# Designing a minibinder for an acidic site on a DUF768 protein

An acidic protein surface poses a chemical problem for a binder. Its carboxylates are well solvated, and any polar group that loses water at an interface needs a new partner. The site considered here, on a DUF768 domain-containing protein from Sphingomonas, mixed such groups with hydrophobic side chains and a short loop.

Target sequence, possibly one domain of the protein: MSDLAKEFLTEWSLKRDPAPISHADATVAAERWEAEAAENGITPDELHEAAGGSIADYLLRTYGTTD

Starting minibinder, 92 residues: SLERIYEETIARIRAIFERNGLPEAIFEKIRPTLERWARNGASAREVLRFNMSLGKLFRAFSDSPEVRAAKLETVLRIRAFLARLEAARAHQ

Co-folded model of the target and the binder:
């Protein structure tokens, strides 16, 4: 069960358009990803642990920034 | 035992469905899936994809706050079930 958050991040990253993202858009996307994870029984703490920090930072690291 | 963990979980989820008037058809997707997971285990990918498919089924039935809360309660019971299975298997 400890791998559910990592699987969520993997699945959602693969679904997303791999284009770079702005800080503002990363913040908005992070809120949406956290809400979706919660609906699937993944707490924010578990998600952040799997991501190595905030989801916004995860997105900026993974795809690169436009700003 | 694994069988008791399964039976207790199913009883709790049935109660959620009865309290909230949720369709038997959705419950009958859950019951055999949890039975199979109790026997064979489940990967994180399988669990995530099943929870997503449940979300679609619940939303197709109703988008009310009550049904959304019942869906979350159901998902949390499934998660507790899987945690109990993992603990039980660690002692086998």
């Amino acid at each position: 069960m400890s791998d559910l958050a990592k699987e969520f991040l993997t699945e959602w990253s693969l679904k997303r358009d791999p284009a770079p993202i702005s800080h503002a858009d990363a913040t908005v996307a992070a809120e949406r990803w956290e809400a979706e994870a919660a609906e699937n029984g993944i707490t924010p703490d578990e998600l952040h642990e799997a991501a190595g920090g905030s989801i916004a930072d995860y997105l900026l690291r993974t795809y690169g920034t436009t700003d | 035992s694994l069988e008791r963990i399964y039976e207790e979980t199913i009883a709790r989820i049935r109660a959620i469905f009865e309290r909230n008037g949720l369709p038997e058809a959705i419950f009958e997707k859950i019951r055999p899936t949890l039975e199979r997971w109790a026997r064979n285990g489940a990967s994180a990918r399988e669990v995530l994809r099943f929870n997503m498919s449940l979300g679609k089924l619940f939303r197709a039935f109703s988008d009310s706050p009550e049904v959304r809360a019942a869906k979350l309660e159901t998902v949390l019971r499934i998660r507790a079930f899987l945690a109990r299975l993992e603990a039980a298997r660690a002692h086998q």

All structures and all gains or losses in binding were computed, and none was checked by experiment. Below, target residues are labelled as such, and all others belong to the binder.

In the starting model, binder helix 3 lay against the target's first helix. A44 touched target D3 and L4, V47 touched target L4, and L48 rested against target E7, F8 and N40. R45 and R49 formed salt bridges with target E7 and E11, respectively. On helix 4, K71 hydrogen-bonded to the backbone of target E39, V75 met target N40, and L82 met target M1. R79 engaged the backbone of target G41 and the carboxylate of target E46.

Each variant was made from the best design so far, called the incumbent.

## Around target E39 and N40

The first variant combined E3->R in helix 1, N51->D in helix 3 and K71->H in helix 4, and its predicted binding was far weaker. No reliable complex emerged, so any explanation is an inference. Histidine is shorter than lysine and mostly neutral, while aspartate brought negative charge toward an acidic site. The starting design stayed.

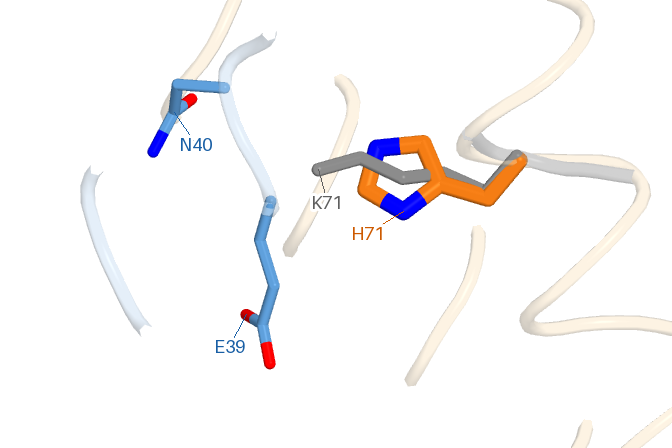
K71->H near target E39 and N40, overlaid on the earlier pose, with the old side chain gray, the new one orange and target residues blue. Dashes in these pictures mark polar contacts in a single prediction; the text counts only contacts that most of the models share.

K71->R alone was predicted to be advantageous, and this variant became the incumbent. Lysine had hydrogen-bonded to the backbone of target E39. Arginine lay against that residue, formed a salt bridge with it and hydrogen-bonded to target N40. Its broad guanidinium group probably helped by serving neighboring acceptors at once.

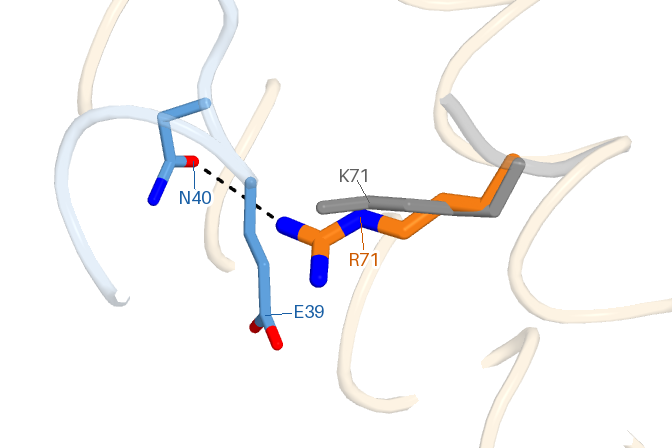
K71->R beside target E39 and N40.

With G55->N in helix 3 and R79->N in helix 4, the modelled interface improved, and both replacements were carried forward. Glycine had made no lasting contact, whereas N55 hydrogen-bonded to target N40 and the backbone of target E39. Position 79 exchanged its links to target G41 and E46 for contact with target L4 and a hydrogen bond to the backbone of target N40. L76 also reached target G41 and L82 reached target L4, although E86 came near the like charge of target D3. Neither replacement could take sole credit.

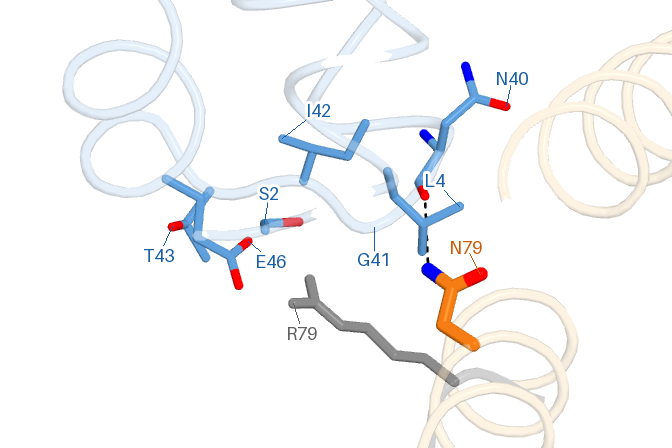
R79->N among target L4, N40, G41 and E46.

V75->I, in helix 4, was predicted to be tolerated, with essentially no change. Both side chains rested on target N40, so the extra carbon found no new partner. The incumbent kept valine.

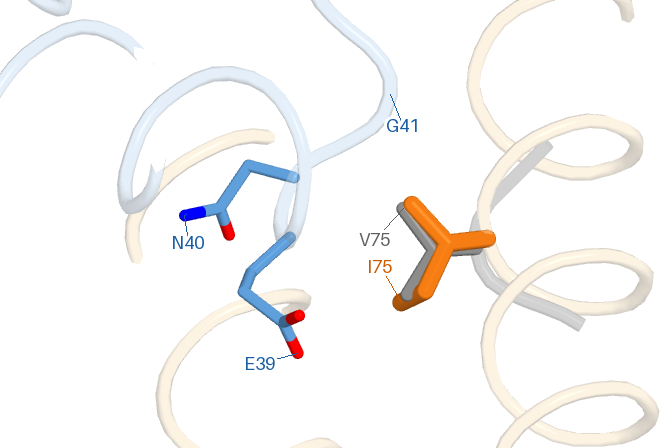
V75->I next to target E39, N40 and G41.

The pair N55->S and L76->F was strongly disfavored by the calculation, which could not place the binder with confidence. Serine may have been too short to reproduce the hydrogen bonds of N55, or phenylalanine too bulky where leucine had met target G41.

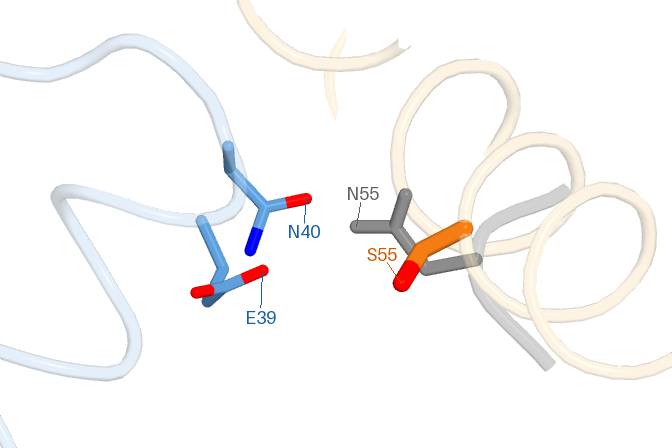
N55->S with target E39 and N40.

## Between target L4 and the G41 loop

E3->R together with N79->R gave weaker predicted binding. Position 3 had no persistent target contact in either form. R79 recovered its bonds to target G41 and E46, but the contacts of N79 disappeared and L82 left target L4. In this setting, the salt bridge apparently did not repay those losses, although an indirect effect of E3->R remained possible.

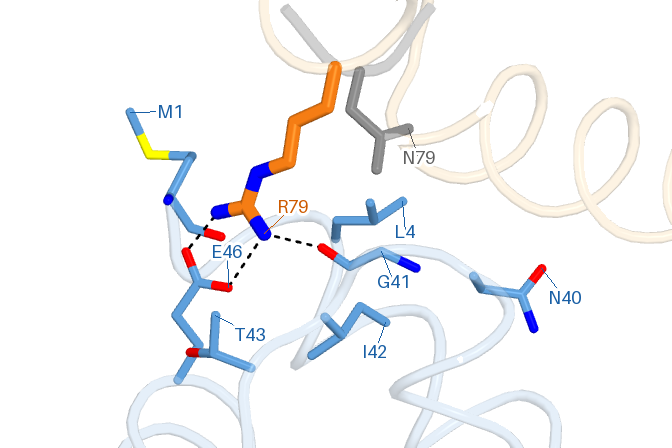
N79->R surrounded by target L4, N40, G41 and E46.

For N51->F with V75->I, the predicted effect was strongly negative. N51 had only grazed target N40, which V75 also touched. Enlarging both side chains may have crowded that spot, but there was no dependable model in which to check.

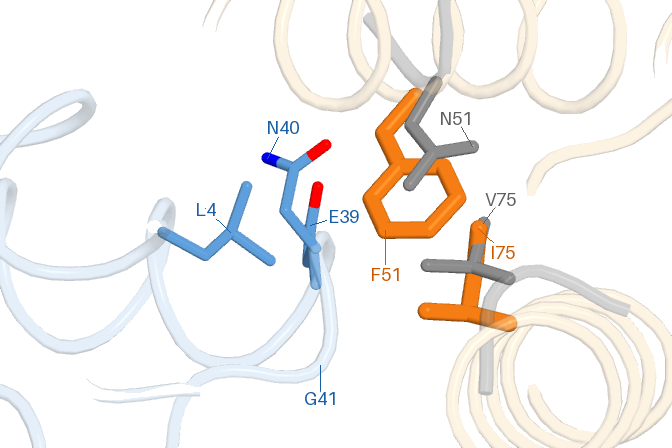
N51->F and V75->I near target L4, E39, N40 and G41.

N79->V and L82->N, both in helix 4, were together predicted to be severely damaging, and the binder's placement became uncertain. Valine has no side-chain donor for the backbone of target N40, and asparagine is a polar substitute for a leucine that had covered target L4. Either loss could have mattered.

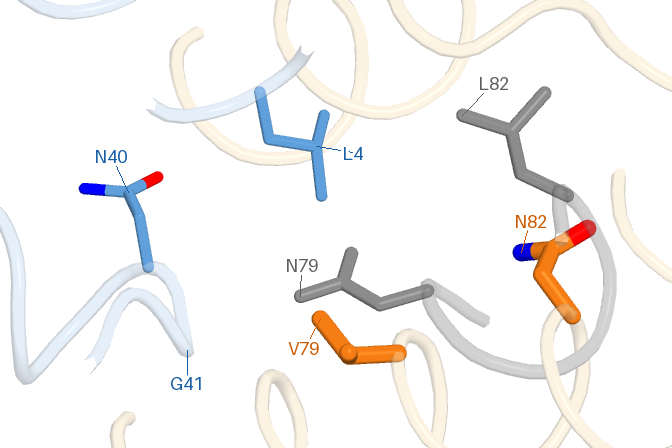
N79->V and L82->N with target L4, N40 and G41.

## Along binder helices 3 and 4

Predicted binding was much weaker with R45->N, L72->A and L76->E, and no trustworthy arrangement was found. The replacements removed the charge that had paired with target E7, shortened a leucine that had skimmed target A38, E39 and G41, and put a carboxylate where L76 had met the loop. The shift toward negative charge plausibly suited this acidic surface poorly.

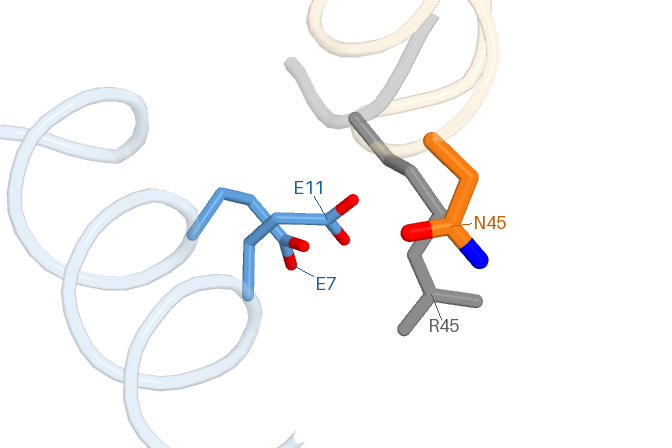
R45->N near target E7 and E11, overlaid on the earlier pose.

The calculation disfavored a variant carrying Y6->F in helix 1, T33->V in helix 2 and N79->R. Positions 6 and 33 made no stable target contact before or after. R79 reached target M1, G41 and E46, and L48 gained target W12, but positions 44, 79 and 82 all lost their packing against target L4. As with the earlier return to arginine, poorer coverage of that leucine was a possible cause.

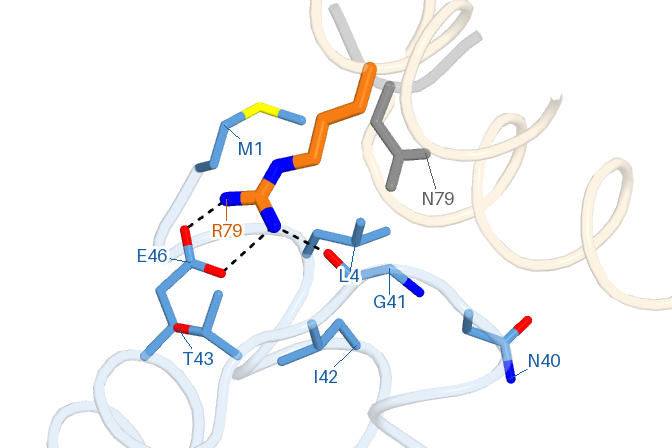
N79->R with target M1, L4, N40, G41 and E46.

When V47->D, M52->H and N55->Y were introduced into helix 3, the modelled interface deteriorated sharply, leaving no well-defined complex. Aspartate put a charge where valine had touched target L4, and tyrosine replaced a compact amide bonded to target E39 and N40. Both were plausible causes. M52 had only brushed target W12, K15 and N40, making its share harder to judge.

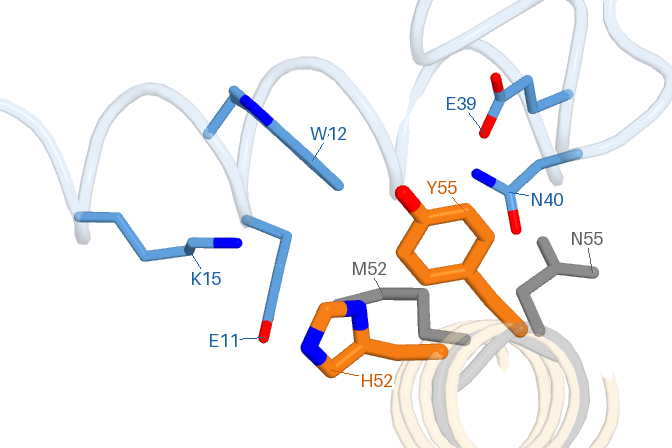
N55->Y and M52->H overlaid on the earlier pose, near target W12, K15, E39 and N40.

R49->V with N79->T had a large negative predicted effect, and the binding geometry was again unresolved. Valine could not keep the salt bridge from R49 to target E11. Threonine can donate a hydrogen bond, but it may have lacked the reach of asparagine toward the backbone of target N40.

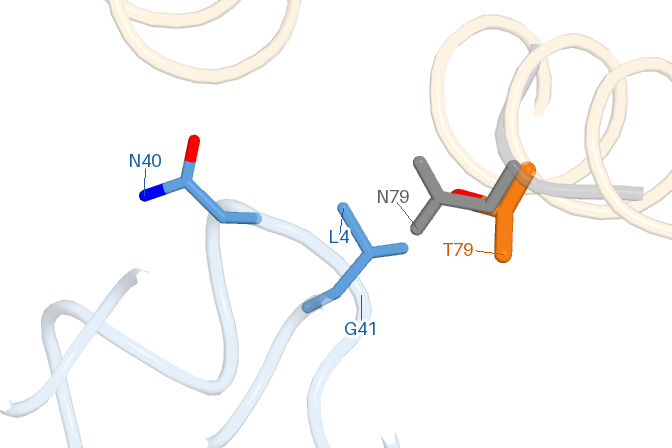
N79->T near target L4, N40 and G41, overlaid on the earlier pose.

## The space between target L4 and N40

On its own, N51->F was predicted to be highly damaging. The ring lay against target L4 and N40, where asparagine had made only glancing contact with the latter. L48 also gained target L4, and L72 gained target E39. However, A44 and N79 lost target L4, and L76 lost its packing on target G41. The ring seemed to win its own contacts at the expense of the surrounding fit.

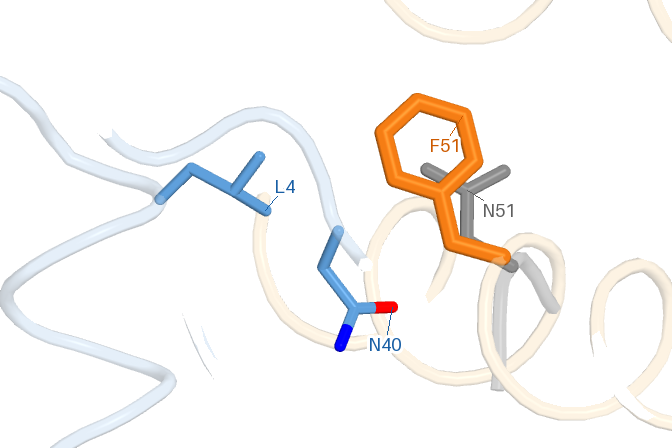
N51->F beside target L4 and N40.

Combining N51->F, V75->I and N79->R gave stronger predicted binding, and all three entered the incumbent. F51 again met target L4 and N40, while I75 only skimmed target E39, N40 and G41. R79 hydrogen-bonded to the backbone of target G41, formed a salt bridge with target E46 and also lay against target L4. A44 and L82 lost that leucine, but E86 no longer sat close to target D3.

The same variant without N79->R had fared far worse, so arginine made the difference in this background, despite appearing in two disfavored variants that retained N51. Perhaps its long, flexible side chain could reach the loop with the ring in place, whereas asparagine needed a closer approach. The effect of a replacement evidently depended on its neighbors.

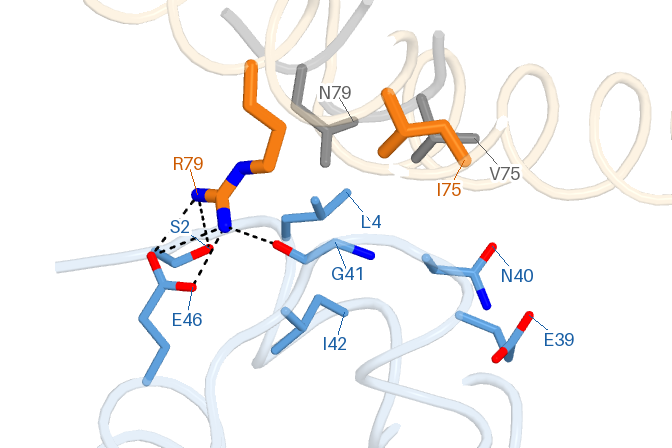
N79->R and V75->I among target L4, E39, N40, G41 and E46.

Against this incumbent, L72->Y with R79->M was heavily disfavored by the calculation and yielded no credible docking. Methionine kept much of arginine's length but lacked the charge and donors used at target E46 and G41. Tyrosine may also have been too large where L72 had lightly touched target A38.

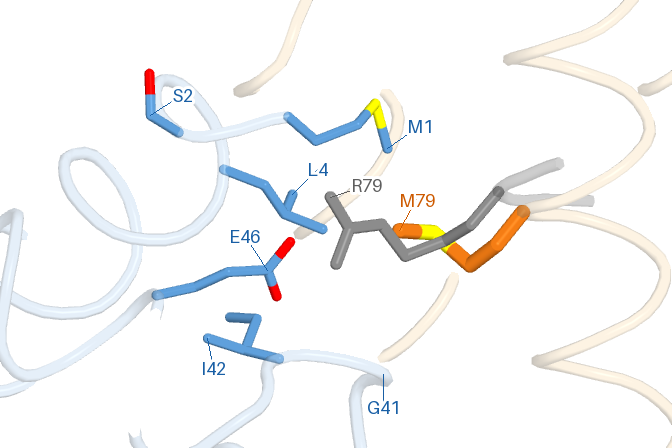
R79->M with target L4, G41, I42 and E46.

The single replacement L48->R made predicted binding far weaker. Leucine had occupied the middle of the interface, against target L4, E7, F8, E11 and N40, and the variant had no convincing bound position. Despite the nearby glutamates, this spot probably could not accommodate a long, charged side chain in place of hydrophobic packing.

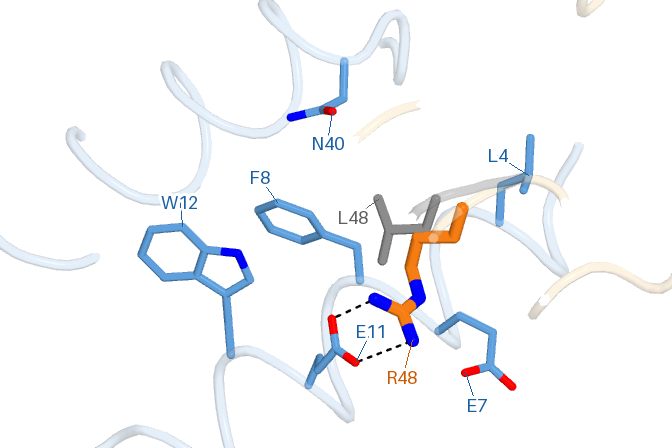
L48->R amid target L4, E7, F8, E11, W12 and N40.

## The loop edge and the target's first helix

A25->S in helix 2 and L76->Q in helix 4 left predicted binding about the same and were not adopted. Position 25 had no regular target contact in either form. L76 by now only grazed target G41, so little was likely lost when glutamine gave up that contact. I75 meanwhile settled against target N40.

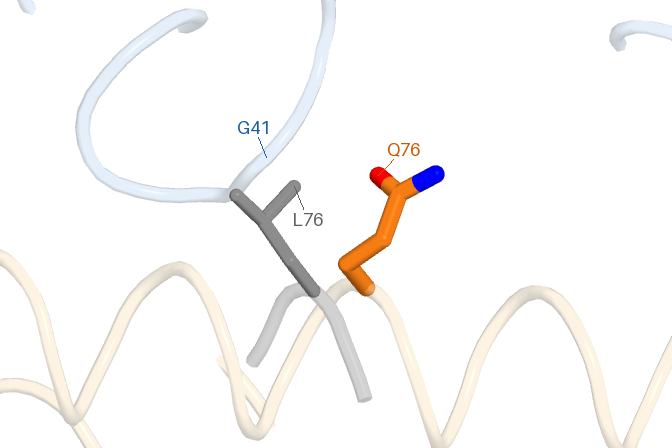
L76->Q near target G41.

The modelled interface deteriorated with A44->L, L48->V and F51->Y, all in helix 3. L44 extended its contact from target D3 to target L4 and E7. The smaller V48 lost target L4 and N40, and Y51 exchanged target N40 for target F8. R49 and M52 gained packing along the target's first helix, but R45 and V47 lost theirs, and R68 lost a salt bridge to target E39. The added contacts apparently did not offset the losses, including those around target N40.

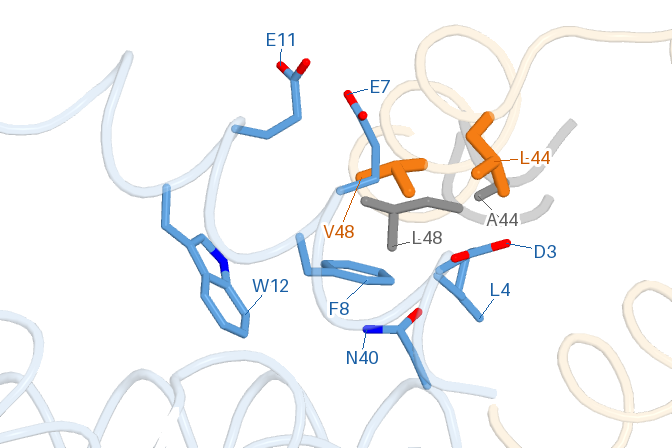
L48->V and A44->L with target D3, L4, E7, F8, E11 and N40.

A variant with A44->L, N55->T and R71->K was predicted to be very damaging. L44 spread across target M1, D3, L4 and E7, T55 kept a hydrogen bond to target N40, and I75 gained packing there. K71 retained the salt bridge to target E39 but lacked arginine's bond to its backbone. R45 also lost packing on target E7, L48 left target N40, and R68 lost its salt bridge. These scattered losses may have added up, but the contacts did not clearly explain so large a decline.

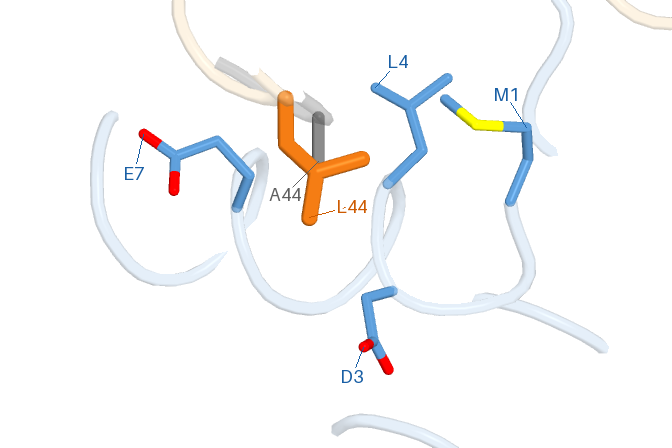
A44->L beside target M1, D3, L4 and E7.

## The interface as a whole

The best design was the incumbent formed by combining N51->F, V75->I and N79->R, and its predicted binding was far stronger than that of the starting design. Because position 79 had returned to arginine, its net replacements were N51->F, G55->N, K71->R and V75->I.

Final sequence: SLERIYEETIARIRAIFERNGLPEAIFEKIRPTLERWARNGASAREVLRFFMSLNKLFRAFSDSPEVRAARLETILRIRAFLARLEAARAHQ

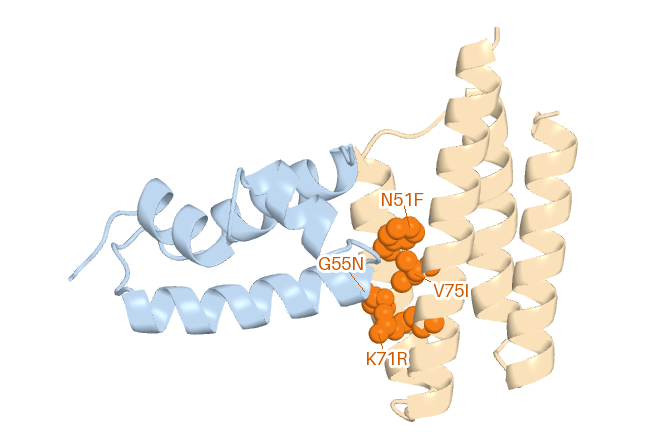
The whole final complex, with the target pale blue, the binder pale orange and side chains that differ from the start as orange spheres.

The predictions favored a hydrophobic center on helix 3. L48 lay against target L4, F8 and their neighbors, flanked by V47 on target L4 and M52 on target W12. Phenylalanine at 51 spanned target L4 and N40, but was favored only in the company of I75 and R79. Beside this center, the favored choice at 55 was asparagine, a compact hydrogen-bonding partner for target N40.

Around the center, the predictions favored long, positive side chains. R45 and R49 paired with target E7 and E11, while R59, R68 and R71 gathered around target E39, and R79 linked target G41 and E46. Arginine over lysine at 71 was the clearest individual gain, whereas the choice at 79 depended on its neighbors.

The calculations argued against arginine at 48 and against a ring at 51 while 79 remained asparagine. Less directly, because the replacements came in groups, they disfavored adding acidic residues to the binding face, removing salt-bridge partners, and replacing N55. Extra contacts alone were a poor guide, since the favored design covered target L4 while also keeping its polar links to target E39, N40 and the adjoining loop.